Side-chain swaps in a minibinder against 6-phosphogluconolactonase

The target is 6-phosphogluconolactonase from Cyanobacteriota.

Target sequence: MTVFNIHRAKDQVTLAQLTSEYVSKTIIAELKTKERFQIALSGGSTPCMAYSLLREENLPWNLVDVVLGDERWVSHQDESSNALMLRRTLMASGPGAKACFHPIPTTELNTPEDSVSEFSKVINHLCEGDPPRFDLILLGLGEDGHTASLFPNSQSLYVKGAYATIGQGKGQQRISLTAEVLCSAAKVIFLVSGESKQIALKRLLDPLESFERTPARLVKPDSEVIIFTDEAAAKLI

Starting binder: MRSSYAGLSEKEIEQLELDRQIAIIPETVDALMAEIPGGAMTPEERKQKKKALLRAMFSPLIEYFDAKVAERERLQ

Computed backbone of the complex, before any changes:
């Protein structure tokens, strides 16, 4: 049974501060006993403020491996690239610029299948365990209930025995971590903000909600799932 | 520029525009901070000023897009 630990912030600014502080403290705590920290991050506008605050923290960033949980099949210079967004936020300047970023390969390869293969090798090299165990995965929640690029009613929801998969979202191919990798993480946080997310957040918390309609329901790590949300998104819970 | 919008709904395009505008805020903050002479602030004062600028720039943009969503919902 999935256990949720819900942290409500009054607004988006407070939410970003809490998220940044949690990530920073988690990195410090894990590095007391580990040589490196592996984190998977999401794109989208919701985490941008948190990333911008986090980059200013004086952490041993050269010991932090950053991957994306998913990426659009576009050039990393494309405005829709999650890699471009991270380079402009978390790693643009300041201490965070020293993070070890491992972008998902995209159009520099011939096919999305090649990208799945290469990305799987990278995360298997960075992380211990099978599936590879990230120390922290930060996820968003779409209005439609998707997370990473695991979309409602898609074949990607059923992929077993693989670390990455090809998703299809709104006419774009994507490369995504699989549900199995999301479930293997030591800690998972969902960052959920705004009125438009109220229904999706309620569905995520509903034990009767199908993962076919709300794919974020597939995220069932052994640990509790942490939810950082603001009052606007939390009105129905 | 608009070629990345092919096949997207108007709502999806608005979200991409929001994402893009938000993503340049850190660079804008860095440019504003670069106008402050070195040594005028302690490292902690600079960190707090950056956080204040981030708050000032993120909040109005998010409020603007929230208002657009609410307006669309009223027109349905």
């Amino acid at each position: 049974m999935t256990v949720f630990n819900i942290h409500r912030a009054k607004d988006q600014v407070t939410l970003a501060q809490l998220t940044s502080e949690y990530v920073s403290k988690t990195i410090i705590a894990e590095l007391k006993t580990k040589e490196r920290f592996q984190i998977a991050l999401s794109g989208g506008s919701t985490p941008c403020m948190a990333y911008s605050l986090l980059r200013e923290e004086n952490l041993p960033w050269n010991l932090v491996d950053v991957v994306l949980g998913d990426e659009r099949w576009v050039s990393h210079q494309d405005e829709s690239s999650n890699a471009l967004m991270l380079r402009r936020t978390l790693m643009a300047s300041g201490p965070g610029a020293k993070a070890c970023f491992h972008p998902i390969p995209t159009t520099e390869l011939n096919t999305p299948e090649d990208s799945v293969s290469e990305f799987s090798k990278v995360i298997n090299h960075l992380c211990e365990g099978d599936p590879p165990r990230f120390d922290l995965i930060l996820l968003g929640l779409g209005e439609d209930g998707h997370t990473a690029s695991l979309f409602p009613n898609s074949q990607s929801l059923y992929v077993k025995g693989a670390y990455a998969t090809i998703g299809q979202g709104k006419g774009q191919q994507r490369i995504s971590l699989t549900a199995e990798v999301l479930c293997s993480a030591a800690k998972v946080i969902f960052l959920v903000s705004g009125e438009s997310k109220q229904i999706a957040l309620k569905r995520l918390l509903d034990p009767l909600e199908s993962f076919e309609r709300t794919p974020a329901r597939l995220v069932k790590p052994d640990s509790e799932v942490i939810i950082f949300t603001d009052e606007a998104a939390a009105k129905l819970i | 520029m608009r070629s990345s919008y092919a096949g997207l709904s108007e709502k999806e395009i608005e979200q991409l525009e929001l994402d893009r505008q938000i993503a340049i805020i850190p660079e804008t903050v860095d440019a504003l901070m670069a106008e402050i002479p070195g040594g005028a602030m302690t490292p902690e004062e600079r960190k707090q000023k950056k956080k204040a600028l981030l708050r000032a720039m993120f909040s109005p943009l998010i409020e603007y897009f929230d208002a657009k969503v609410a307006e669309r919902e009223r027109l349905q």

Nothing here is measured: all structures and outcomes are computed predictions.

Round 1 takes the starting binder as the reference and swaps K to Y at position 47 and R to V at position 55, both in helix 2. K47 lies against target E56 and forms a salt bridge with E57, while binder R55 touches target V13. The pair is predicted to weaken binding and is dropped. No reliable pose emerges, but losing the salt bridge is a plausible cost.

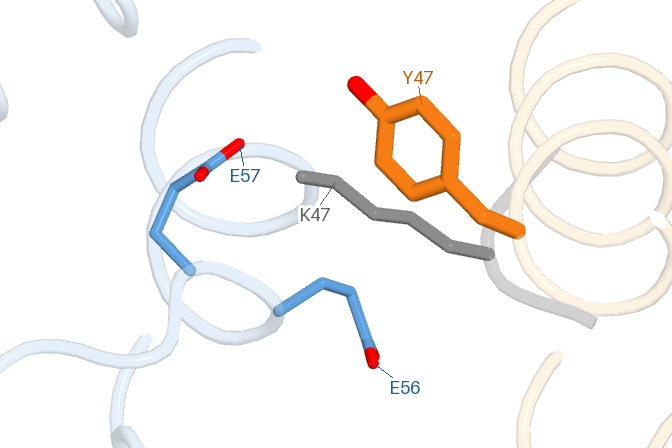
K to Y at position 47 near target E56 and E57, with the old side chain gray, the new one orange and target residues blue. Each close-up shows one of several predicted models, with close polar atoms joined by dashes; the discussion ignores those that don't recur across predictions.

Round 2 swaps L to T at loop position 8 and L to I at position 18 in helix 1. L8 has no consistent partner, and L18 grazes target S45. Predicted binding is about unchanged, so the reference stays. Both leucines may contribute little, though the variant's placement is uncertain.

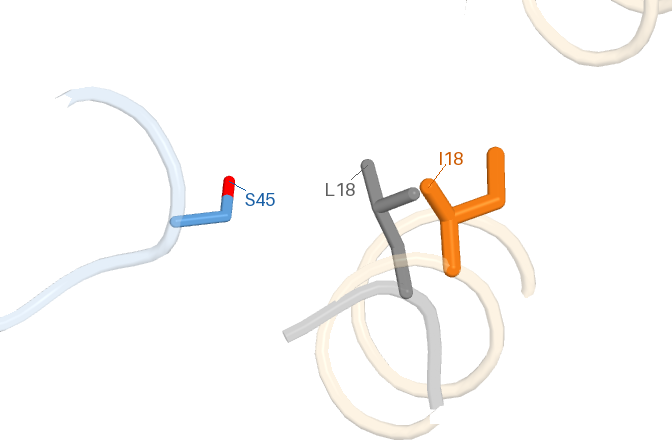
L to I at position 18, beside target S45.

Round 3 swaps K to E at position 50 and R to Q at position 55. In helix 2, K50 forms a salt bridge with target E56, and binder R55 rests on target V13. Together they are predicted to destabilize the complex and are discarded. The pose is unresolved; a glutamate facing E56 could be repelled, but either swap may contribute.

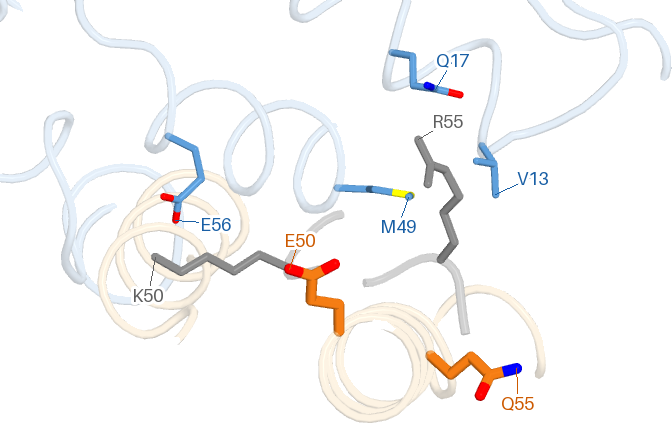
R to Q at position 55 and K to E at position 50, with target V13, Q17, M49 and E56.

Round 4 swaps I to H at position 62, where helix 2 leans on target Q12. The complex is predicted to be about as stable as before, and isoleucine stays. Histidine keeps the contact and adds a hydrogen bond to Q12, which perhaps only repays the cost of taking polar groups out of water.

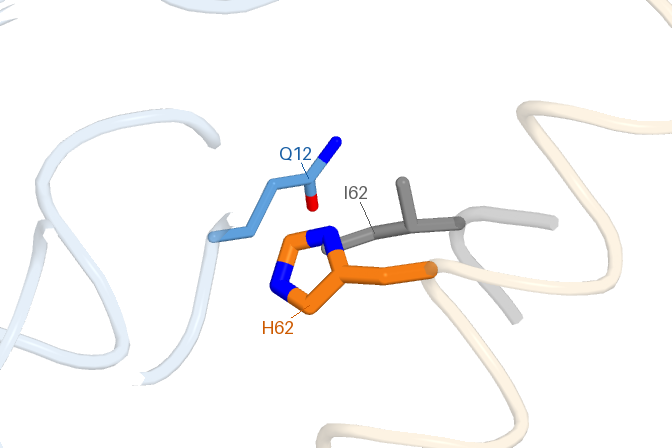
I to H at position 62, beside target Q12.

Round 5 swaps I to V at position 22, a helix 1 residue that sits against target C48. This is predicted to strengthen binding, and the variant becomes the reference. V22 touches both S45 and C48 on the target, and binder L18 now settles against S45. Removing one carbon probably lets the helix fit more snugly.

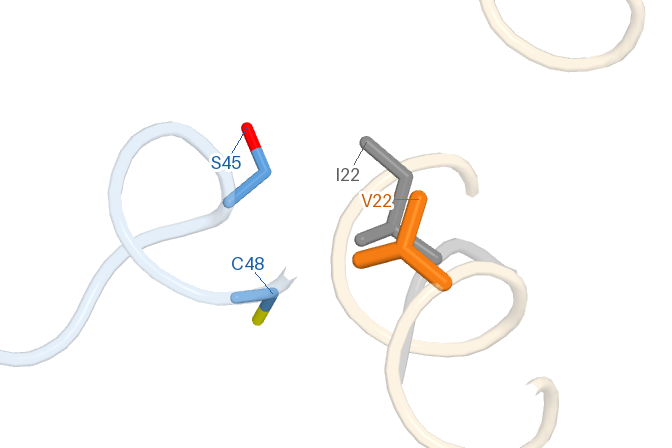
I to V at position 22, with target S45 and C48.

Round 6 swaps K to H at position 11 and D to E at position 30, both in helix 1. K11 pairs with target E143, while D30 pairs with target R55 and hydrogen bonds to S93, close to the negative E56. The combination is predicted to weaken binding greatly and is rejected. There is no dependable pose, but both salt bridges could suffer, since histidine is mostly neutral and glutamate carries its charge farther out.

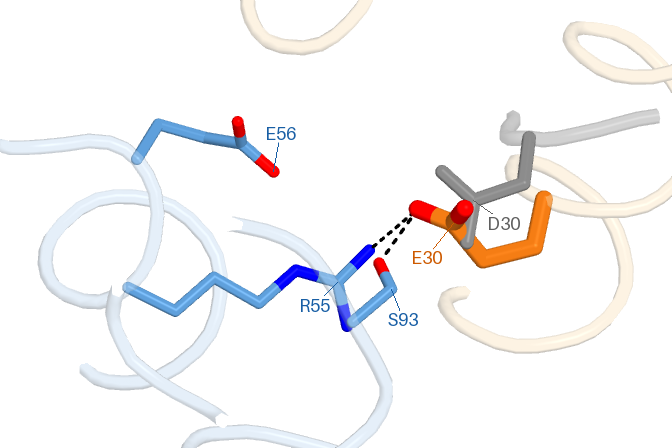
D to E at position 30, with target R55, E56 and S93.

Round 7 swaps D to E at position 19 and K to A at position 50. From helix 1, D19 touches target G44 and hydrogen bonds to the backbone and side chain of S45; K50 pairs with target E56. The swaps are predicted to destabilize the complex severely, and neither is kept. With the pose unclear, disturbed hydrogen bonds and the missing salt bridge are both candidates.

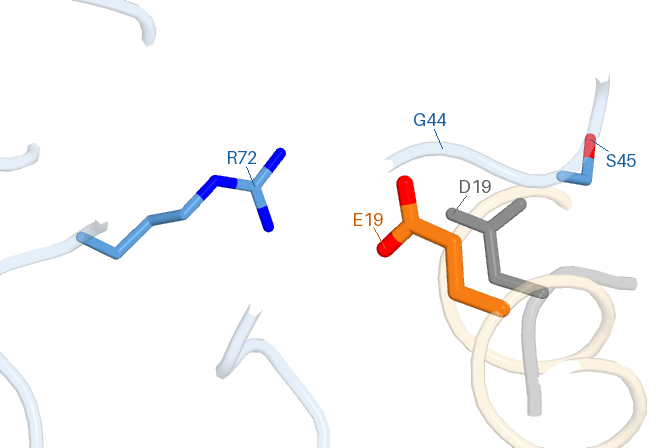
D to E at position 19, with target G44, S45 and R72.

Round 8 swaps E to K at position 12 in helix 1, which only brushes target K170. The reversal is predicted to weaken binding, so E12 stays. The variant cannot be placed reliably, but a positive charge near K170 may turn a loose attraction into repulsion.

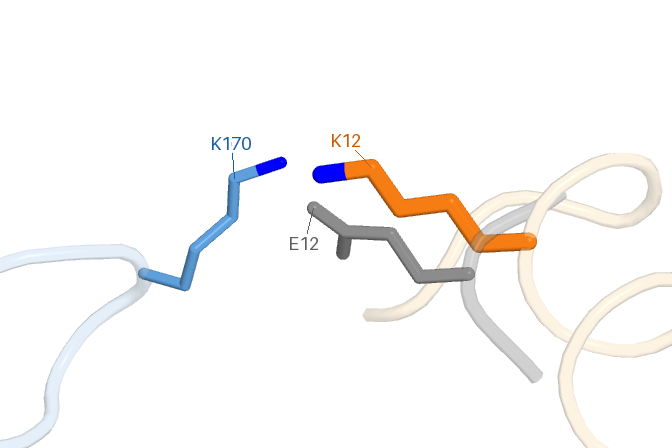
E to K at position 12, near target K170.

Round 9 swaps Q to S at position 15 in helix 1 and F to H at position 58 in helix 2. Q15 hydrogen bonds to target S45, and F58 covers target C48, M49 and S52. This pair is predicted to destabilize the complex and is set aside. In a shifted pose, S15 has no steady partner, while H58 touches target M49 and hydrogen bonds to Q12. Binder E27 gains a salt bridge to target R88, but binder L18, D19 and R20 lose contacts. Histidine may cover the nonpolar patch less well, though its effect is not isolated.

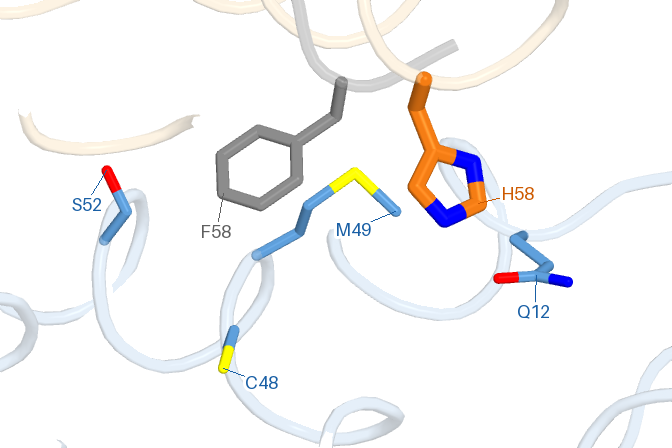
F to H at position 58, with target Q12, C48, M49 and S52.

Round 10 swaps Q to F at position 15, replacing a hydrogen-bond partner of target S45. The swap is predicted to weaken binding and is not kept. No trustworthy pose results, but the ring cannot make that bond and may be too bulky for this polar spot.

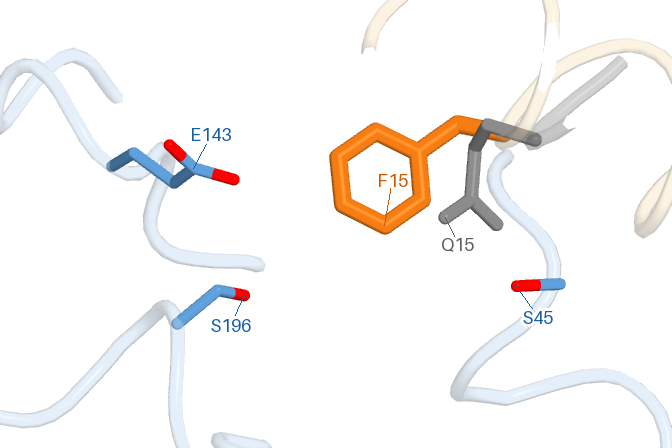
Q to F at position 15, with target S45, E143 and S196.

Round 11 swaps K to A at position 50 alone, opposite target E56. It is predicted to destabilize the complex greatly, so lysine stays. Although the pose is uncertain, the lost salt bridge and packing are the likely cause. This swap could account for round 7 by itself, leaving the effect of glutamate at position 19 unknown.

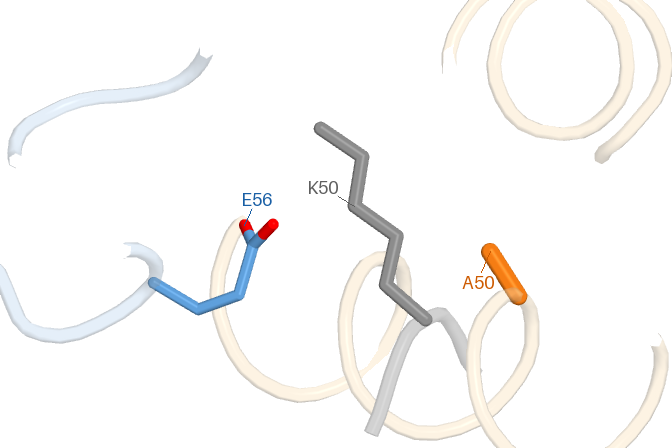
K to A at position 50, beside target E56.

Round 12 swaps V to L at position 22 and V to Y at position 29, both in helix 1. V22 nestles against target S45 and C48, and V29 skims target R55. Binding is predicted to weaken sharply, and both valines remain. No clear pose is found, but either larger side chain might crowd the interface.

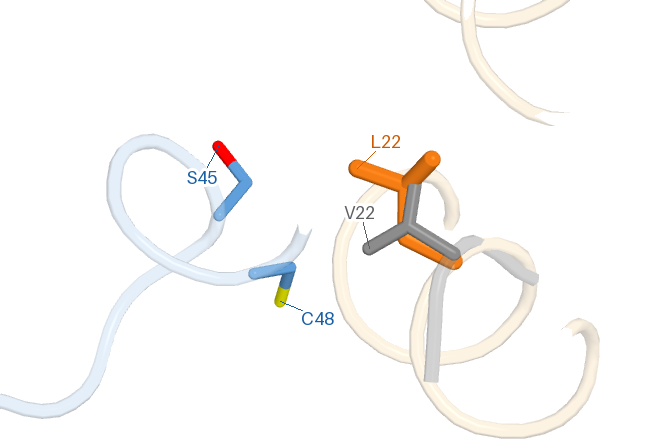
V to L at position 22, with target S45 and C48.

Round 13 swaps S to Y at loop position 3 and P to Q at position 26 in helix 1. S3 has no regular partner; P26 touches target T89, and its backbone hydrogen bonds to target R55. The pair is predicted to strengthen binding greatly and becomes the reference.

Y3 makes no lasting contact, whereas Q26 lies against target R55 and T89 and hydrogen bonds to S52 and the backbones of R88 and T89. As the pose shifts, binder D19 reaches target C48, V22 reaches target M49, and binder R55 bonds to target Q17, while Q15 and D19 lose their bonds to target S45. Glutamine's polar reach and the removal of a helix-distorting proline are plausible reasons, though neither swap is tested alone.

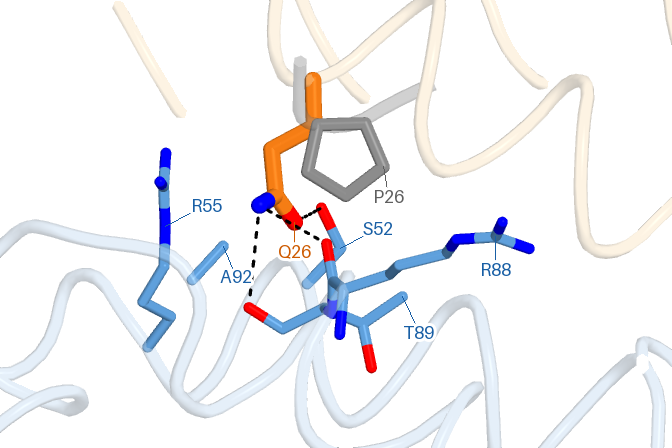
P to Q at position 26, with target S52, R55, R88, T89 and A92.

Round 14 swaps A to K at loop position 6, which has no stable contact, and L to K at position 54, where helix 2 meets target L53. These are predicted to destabilize the complex severely and are dropped. The pose is unreliable, but pressing a charge against a leucine could be costly.

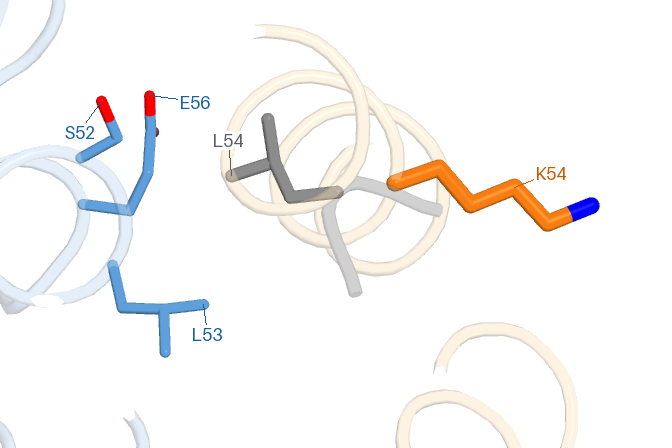
L to K at position 54, with target S52, L53 and E56.

Round 15 swaps Q to E at position 26, which bonds to target S52 and the backbones of R88 and T89. This is predicted to weaken binding greatly, so Q26 stays. E26 keeps the S52 bond and gains a salt bridge with target R55, but loses the backbone bonds. Those probably need glutamine's amide as a hydrogen donor, a role a carboxylate cannot fill.

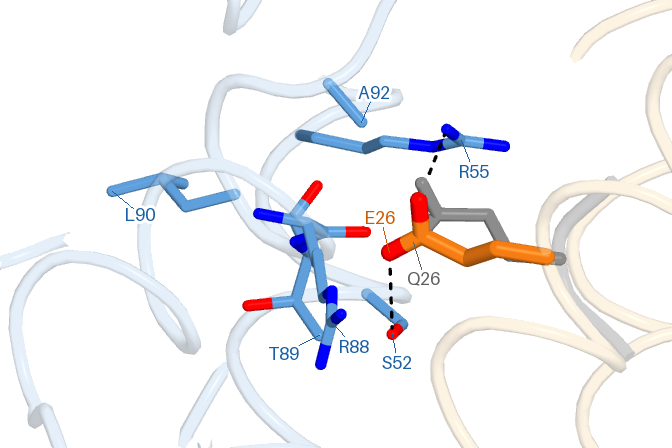
Q to E at position 26, with target S52, R55, R88 and T89.

Round 16 swaps Q to E at position 15, which now only grazes target G44, S45 and R72. Predicted stability hardly changes, and the reference stands. E15 rests on target S45, and binder K11 gains packing against target E143. Position 15 may matter less since the shift removed its hydrogen bond.

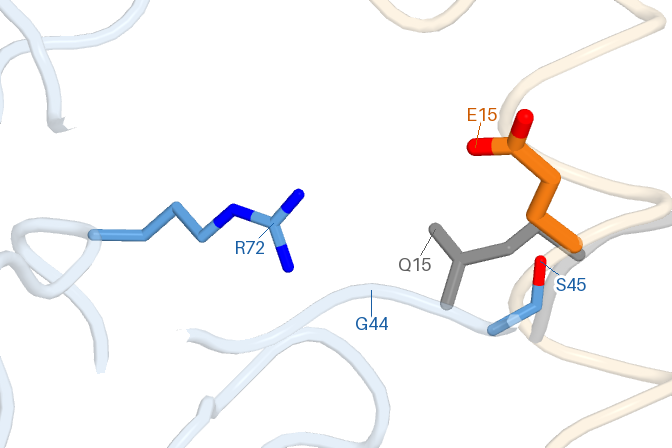
Q to E at position 15, with target G44, S45 and R72.

Round 17 swaps L to E at position 16 in helix 1 and L to H at position 54. The leucines touch target S80 and L53, respectively. The pair is predicted to destabilize the complex greatly and is rejected. The binder adopts a different pose, with E16 just reaching target K98, and H54 touching target E35 and bonding to the backbone of K34. Losing nonpolar packing at either site may undo the earlier fit.

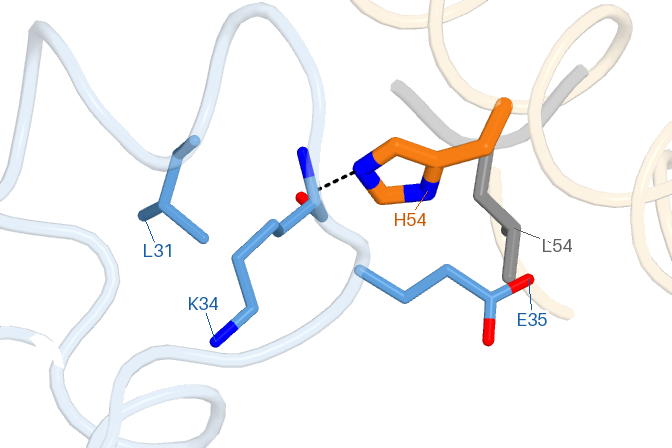
L to H at position 54, with target L31, K34 and E35.

The best design comes from round 13. Together, its Y3, V22 and Q26 are predicted to strengthen binding greatly over the start, with a confidently modelled interface.

Final binder: MRYSYAGLSEKEIEQLELDRQVAIIQETVDALMAEIPGGAMTPEERKQKKKALLRAMFSPLIEYFDAKVAERERLQ

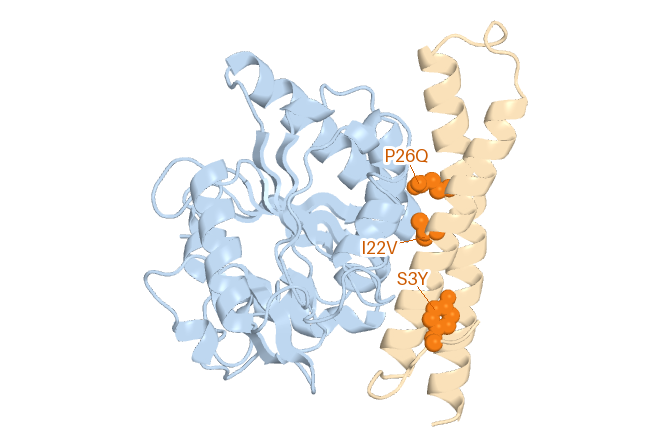
The final complex, with the target pale blue, the binder pale orange and side chains that differ from the start as orange spheres.

For this target, the predictions favor a compact valine at binder position 22 against target C48 and M49, a glutamine at 26 that bonds to target S52 and the R88 and T89 backbones, and a lysine at 50 facing target E56. Single swaps support each of these.

With less certainty, since the evidence comes from paired swaps, they favor nonpolar L54 and F58 over target L53 and M49, and salt bridges from binder K11, D30 and K47 to target E143, R55 and E57, respectively. They disfavor lysine at binder position 12, phenylalanine at 15, glutamate at 26 and alanine at 50. An added salt bridge or hydrogen bond does not ensure stronger predicted binding, so weigh it against what the old side chain provides.